The target is a methyl-accepting chemotaxis protein from the Brucella/Ochrobactrum group.

Target sequence: MTEQTIPANAEGLSNGKQKKETLLEQAKKANETASTVYAMIGICRAAAEFADDQDGYLLAQHVPANLSRVLETVNEMVLDMAEVLERVIIEERARA

Starting minibinder sequence: MTEKEERKEKRAKNKKILKKIAILSLRVAILYLRIVKVTEGDEEDSAIATGIGKDAIEIVEELEDDDPEILAELEEVKSTLSDFLS

This is the structural model for those sequences.
């Protein structure tokens, strides 16, 4: 994996035998993603409550558009978490 | 375009955003709880998952929205969290 800009998120194909991530490592990355999403949701909620409380500040009038942008990113991260869960379930079934 | 109409549009946009936040909170909580459970996460992971589940429930309950889809997801999170804590 060099300069050739790994397209990369095709990781689901797995290299098979070299340095593949264990299930535990995948779950730890999902937990870090979840912690980030949780923080982003908390910030979004606080901002929405501030904007709902009143106008008056210039920055407050931009909050709905900014939240829409951030929430699109949050949704993408949630989809990434769902993919990890699906992978974990598949591996659990293969062991049973 | 009256001031009343502007306030109505602003409230509608805010409500739509708060509803989206609630839905995403529920989905994150469900996924986190299930991942931690399936991977048999340690006490720290379990504590974080519990906190996320409780926060998601609080967010949705504060919204007080009657949307049946939201209410159904809320019940699923509550059931999942109860199962997780047992």
């Amino acid at each position: 994996m060099t300069e050739q800009t790994i397209p990369a998120n095709a990781e689901g194909l797995s290299n098979g035998k070299q340095k593949k991530e264990t299930l535990l490592e995948q779950a730890k990355k999902a937990n870090e993603t979840a912690s980030t999403v949780y923080a982003m949701i908390g910030i979004c909620r606080a901002a929405a409550e501030f904007a709902d409380d009143q106008d008056g500040y210039l920055l407050a009038q931009h909050v709905p558009a900014n939240l829409s942008r951030v929430l699109e990113t949050v949704n993408e991260m949630v989809l990434d978490m769902a993919e990890v869960l699906e992978r974990v379930i598949i591996e659990e079934r293969a062991r049973a | 375009m009256t001031e009343k109409e502007e306030r109505k549009e602003k409230r509608a946009k805010n409500k739509k955003i708060l509803k989206k936040i609630a839905i995403l909170s529920l989905r994150v909580a469900i996924l986190y709880l299930r991942i931690v459970k399936v991977t048999e996460g340690d006490e720290e992971d379990s504590a974080i998952a519990t906190g996320i589940g409780k926060d998601a429930i609080e967010i949705v309950e504060e919204l007080e929205d009657d949307d049946p889809e939201i209410l159904a997801e809320l019940e699923e999170v509550k059931s999942t969290l109860s199962d997780f804590l047992s």

All structures and binding effects described here are predicted by computation; none has been measured.

## Trial 1: L24D

The binder mutation L24D weakens predicted binding, so the starting design remains the running best. On the binder's helix 2, L24 rests against the target's L71 and V74. With aspartate, the binder cannot be placed reliably, probably because a charge is costly to bury against these nonpolar side chains.

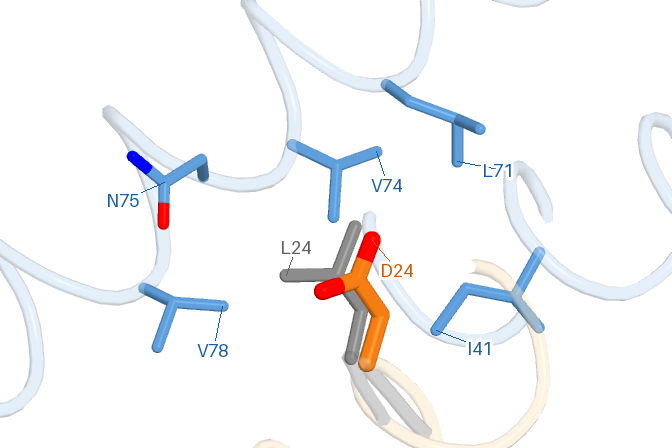
L24D, with the old side chain in gray, the new one in orange and target residues I41, L71, V74, N75 and V78 in blue. Each close-up shows one of several predicted models, with close polar atoms joined by dashes; the text goes by what most predictions agree on, which may be fewer bonds.

## Trial 2: L18W

With L18W, also on helix 2, predicted binding is much stronger, and the variant becomes the running best. Leucine touches only the target's A48. Tryptophan spans R45, A48 and E49 and hydrogen-bonds to D52, suggesting that its broad ring and NH donor suit this partly charged surface. Elsewhere, binder I17 gains contact with target S68, and binder D55 forms a salt bridge with target R45.

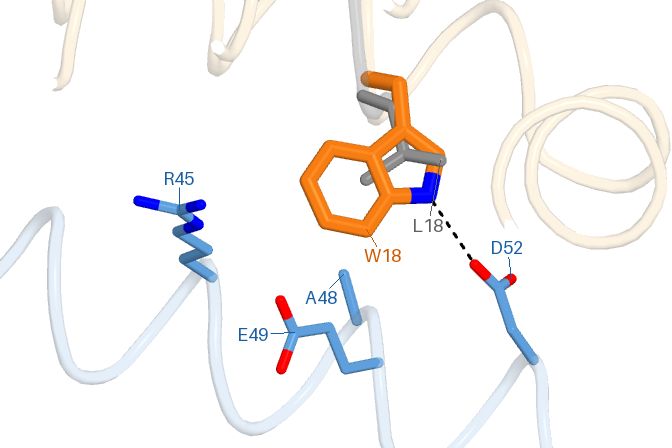
L18W beside target residues R45, A48, E49 and D52.

## Trial 3: L24W

L24W makes predicted binding much weaker and is dropped. In the running best, leucine meets the target's L71, V74 and N75. Tryptophan trades V74 for V78, and the recently gained contacts of binder I17 and D55 disappear. Those distant losses suggest that the bulky ring disturbs how the binder sits.

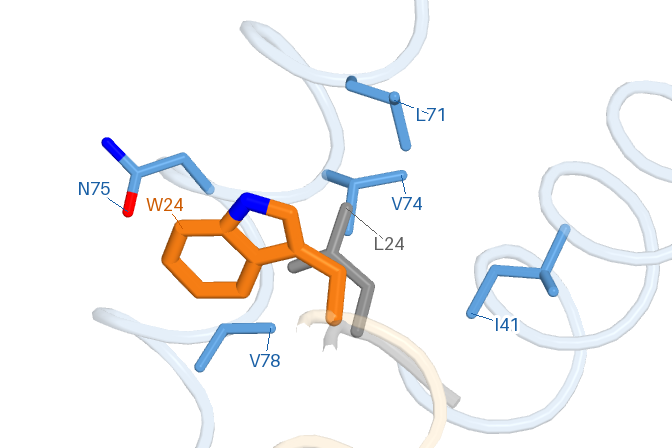
L24W among target residues I41, L71, V74, N75 and V78.

## Trial 4: N14G

Predicted binding is weaker with N14G, so asparagine stays. From the loop before helix 2, it hydrogen-bonds to the target's D52, whereas glycine makes no lasting contact. The missing bond is a likely cause, although glycine may also loosen the loop.

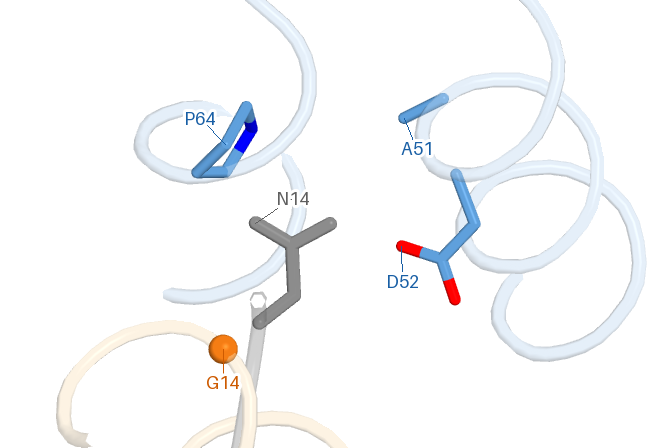
N14G near target residues A51, D52 and P64.

## Trial 5: K20E

K20E leaves predicted binding about the same and is not kept. Both side chains lie against the target's L71 from helix 2, and binder K10 picks up a contact with target D52. The sign of the charge at position 20 appears to matter little.

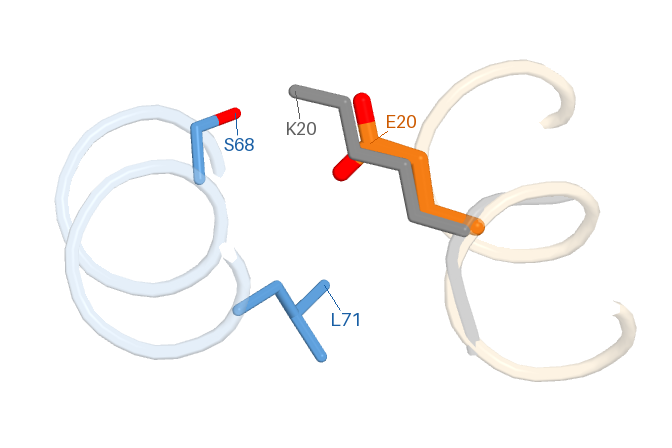
K20E with target residues S68 and L71.

## Trial 6: W18I

W18I sharply weakens predicted binding, and tryptophan is retained. Isoleucine only grazes the target's A48, giving up the contacts with R45 and E49 and the hydrogen bond to D52. Binder D55 also loses its salt bridge. New contacts from binder I21 to target R45 and from binder L31 to target V78 do not compensate. Like leucine, isoleucine seems too small for this site, and its side chain cannot donate a hydrogen bond.

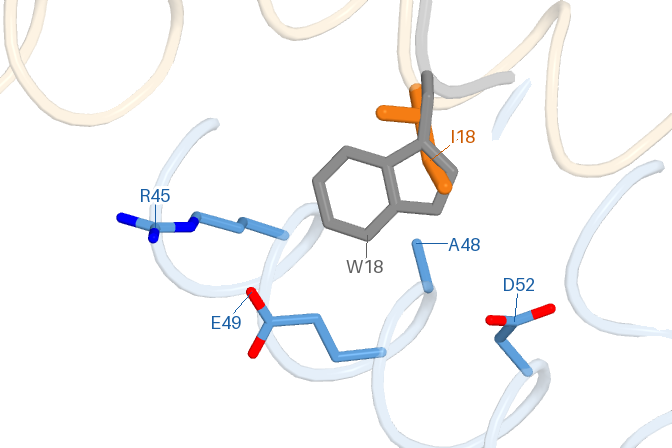
W18I facing target residues R45, A48, E49 and D52.

## Trial 7: I59F

On helix 3, I59F gives much stronger predicted binding and joins W18 in the running best. Both residues contact the target's R45, but a flat ring may pair better with arginine's charged guanidinium group. The surroundings adjust too: binder I21 gains contact with R45 as W18 loses it, and the backbone of binder A56 hydrogen-bonds to target Y38. These shifts may contribute to the gain.

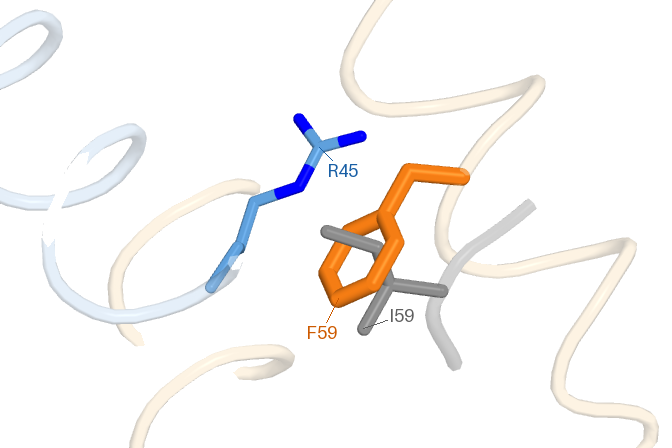
I59F next to target residue R45.

## Trial 8: V28N

Predicted binding is essentially unchanged by V28N, which is not carried forward. Valine, midway along helix 2, contacts the target's V37, Y38 and I41. The variant docks differently, with asparagine hydrogen-bonding to the backbone of target V78 and touching A82 and L85. The similar outcome therefore does not show that the original site accepts a polar residue.

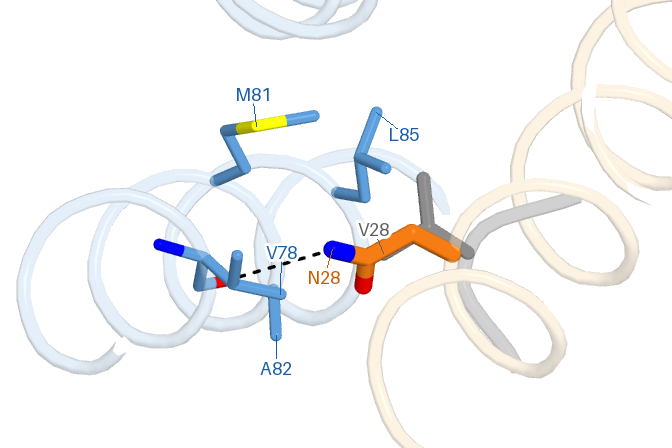
V28N, with the old binder laid onto the new pose, near target residues V78, M81, A82 and L85.

## Trial 9: N14H

N14H has little effect on predicted binding, and the running best stands. Histidine preserves the hydrogen bond to the target's D52 and adds contacts with A51 and P64. Together with the glycine result, this suggests that the bond matters more than extra contact area.

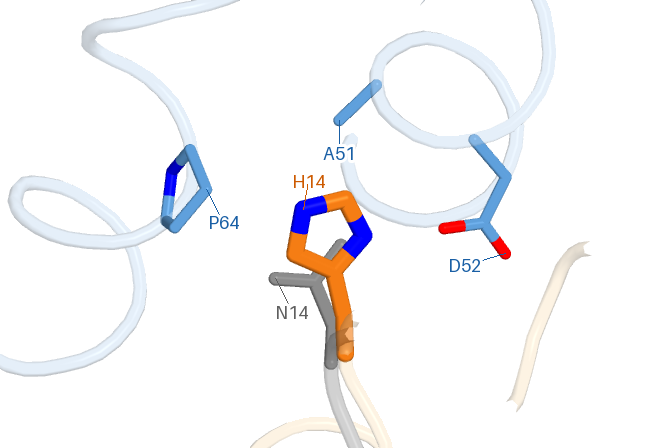
N14H alongside target residues A51, D52 and P64.

## Trial 10: T39Y

With T39Y, predicted binding holds level, so threonine stays. At the far end of helix 2, threonine touches the target's A27. Tyrosine also reaches K28 and N31 and hydrogen-bonds to the latter. The contacts do not explain why these additions bring no benefit.

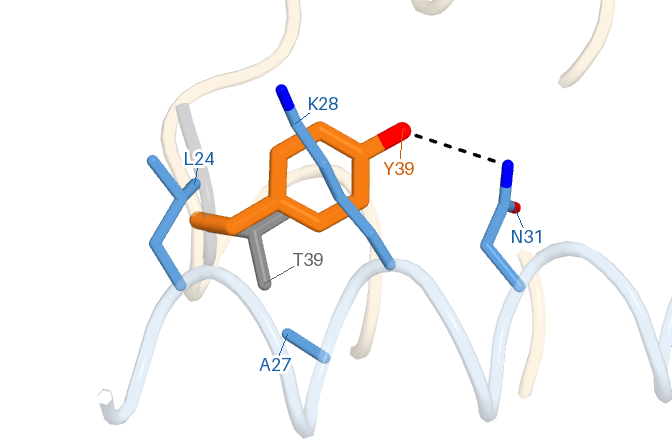
T39Y with target residues L24, A27, K28 and N31.

## Trial 11: R11V

Predicted binding becomes far weaker with R11V, and the mutation is discarded. The arginine, on helix 1, forms a salt bridge with the target's E49. Valine is short and uncharged, and the variant has no dependable modelled placement. The charge pair plausibly helps to position this end of the binder.

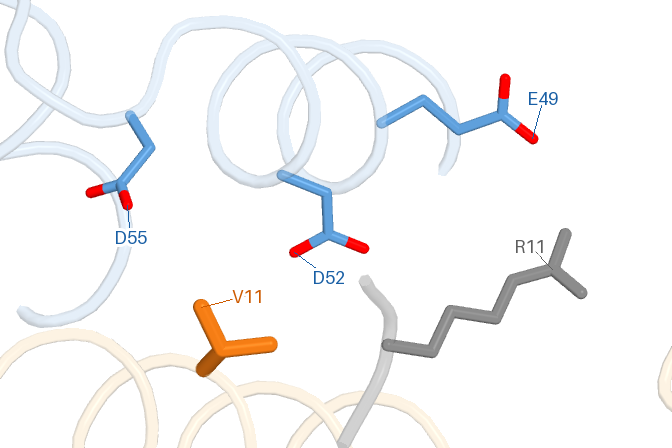
R11V, with the variant laid onto the earlier design's pose, near target residues E49, D52 and D55.

## Trial 12: Y32K

Y32K strengthens predicted binding and enters the running best alongside W18 and F59. From helix 2, tyrosine lies against the target's N31, A34 and S35. Lysine keeps the A34 contact and hydrogen-bonds to S35 and to both the side chain and backbone of N31. A flexible donor seems better matched to this polar patch. Binder V28 also gains contact with target A34, and binder V38 with target L85, although binder D45 comes close to the like-charged target E32.

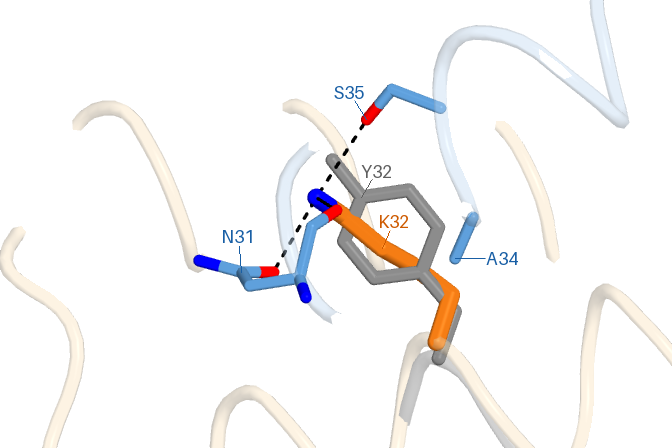
Y32K beside target residues N31, A34 and S35.

## Trial 13: I17V

I17V makes no appreciable difference to predicted binding and is set aside. Early in helix 2, valine maintains isoleucine's contacts with the target's P64 and L67, while binder N14 now touches P64 as well. The smaller branched side chain appears sufficient.

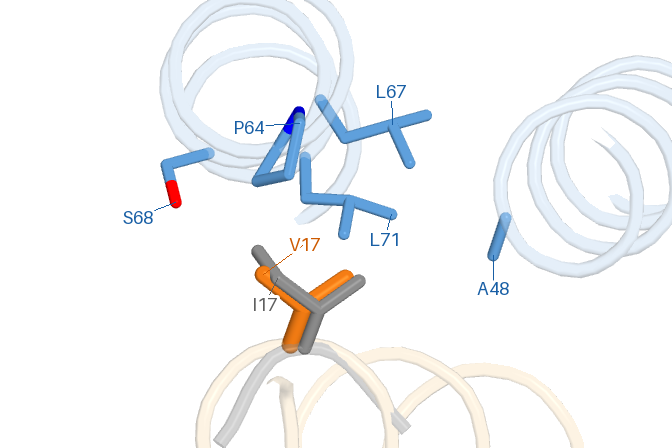
I17V among target residues A48, P64, L67, S68 and L71.

## Trial 14: L31I

Predicted binding stays much the same with L31I, so helix 2 keeps its leucine. Isoleucine holds the target's M81 and A82 but loses V78, which binder L24 picks up. Binder I35 exchanges target A30 for A27, and binder V38 loses target L85. The nonpolar contacts seem to redistribute at little cost.

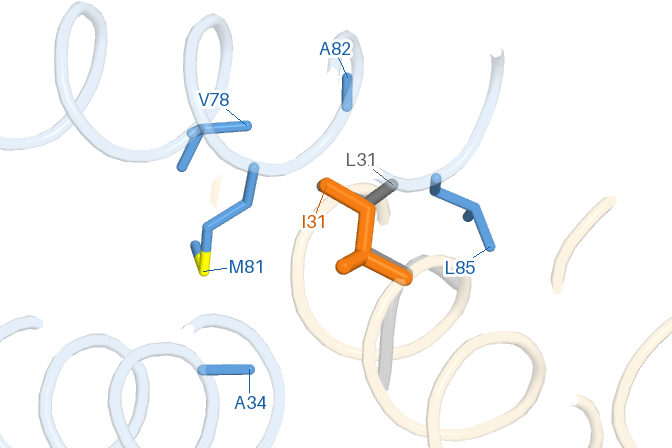
L31I facing target residues A34, V78, M81, A82 and L85.

## Trial 15: F59H

F59H leaves predicted binding roughly where it is, and phenylalanine remains. Either ring rests against the target's R45. Since isoleucine fares much worse than phenylalanine, the useful feature is probably a flat aromatic face more than hydrophobicity alone.

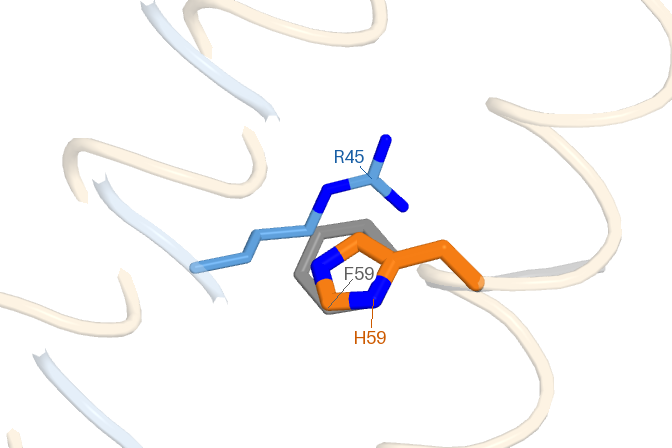
F59H next to target residue R45.

## Trial 16: S25A

S25A is neutral for predicted binding and is not adopted. Serine and alanine alike only brush the target's Y38 and I41 from helix 2, so the hydroxyl group appears to contribute little.

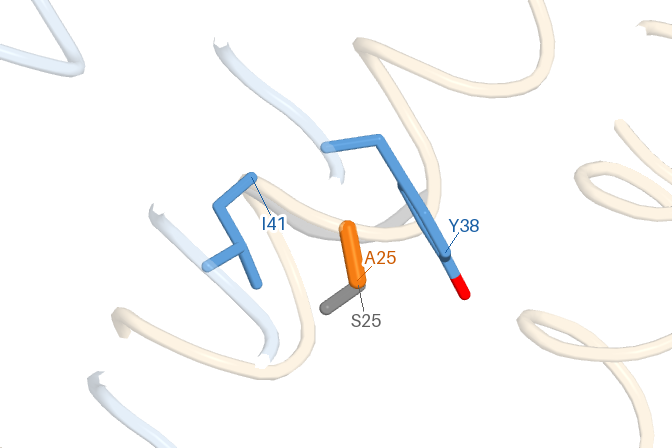
S25A near target residues Y38 and I41.

## Trial 17: R34H

With R34H, predicted binding is comparable to that of the running best, which keeps arginine. Both residues lean on the target's L85 from helix 2. A leucine offers no charge to pair with, which may explain why arginine is replaceable here.

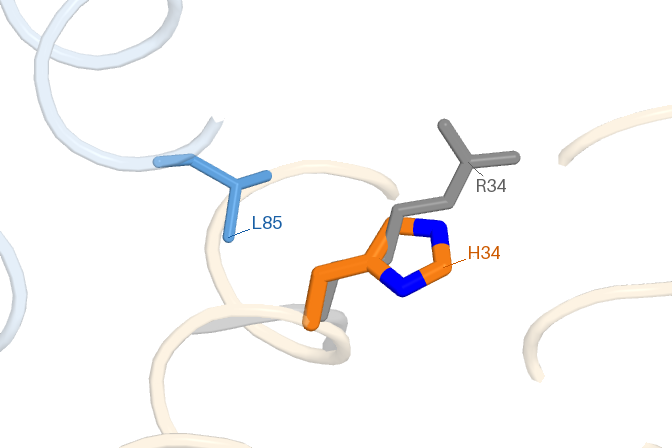
R34H beside target residue L85.

## Trial 18: I21L

I21L brings no clear change in predicted binding and is not retained. Both isomers reach from helix 2 to the target's C44, R45 and L71, although binder I17 loses touch with target P64 in the variant. The site seems to accept either branching pattern.

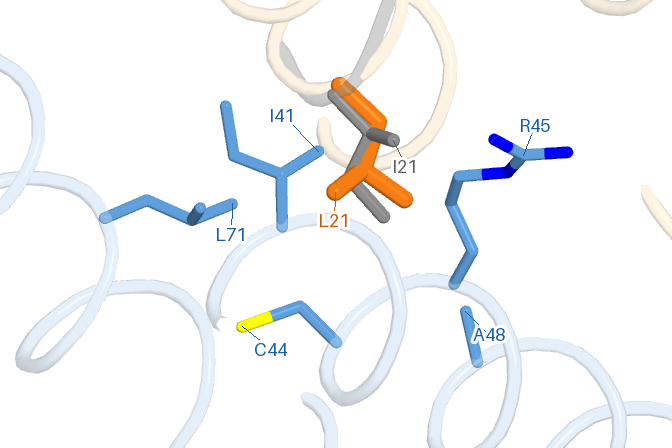
I21L among target residues I41, C44, R45, A48 and L71.

## What the predictions favor

The overall best design carries L18W, Y32K and I59F. Its predicted binding is much stronger than that of the start, and its interface is modelled with confidence.

Final sequence: MTEKEERKEKRAKNKKIWKKIAILSLRVAILKLRIVKVTEGDEEDSAIATGIGKDAIEFVEELEDDDPEILAELEEVKSTLSDFLS

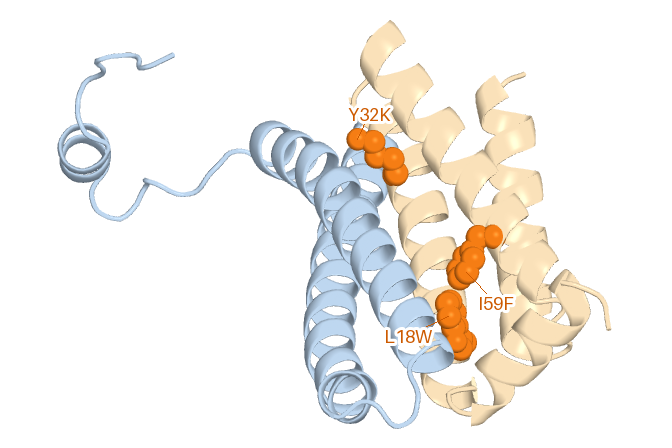
The whole final complex, with the target in pale blue, the binder in pale orange and the side chains changed by L18W, Y32K and I59F as orange spheres.

Around the target's R45, the predictions favor aromatic binder residues: tryptophan at 18, which also hydrogen-bonds to target D52, and phenylalanine or histidine at 59. Polar contacts count at particular sites, with arginine at binder position 11 for target E49, asparagine or histidine at 14 for target D52, and lysine at 32 for target N31 and S35.

Along helix 2, the binder's I17, I21, L24 and L31 follow a largely nonpolar stripe of the target from P64 to A82. Medium-sized aliphatic side chains suit it, and conservative swaps at 17, 21 and 31 are tolerated. The mutations tried at binder positions 20, 25, 34 and 39 make little predicted difference.

The changes to avoid are aspartate or tryptophan at 24, leucine or isoleucine at 18, a return to isoleucine at 59 or tyrosine at 32, and removal of the polar groups at 11 and 14. Keeping valine at 28 is prudent if the pose is to be preserved, since asparagine changes how the binder is predicted to dock.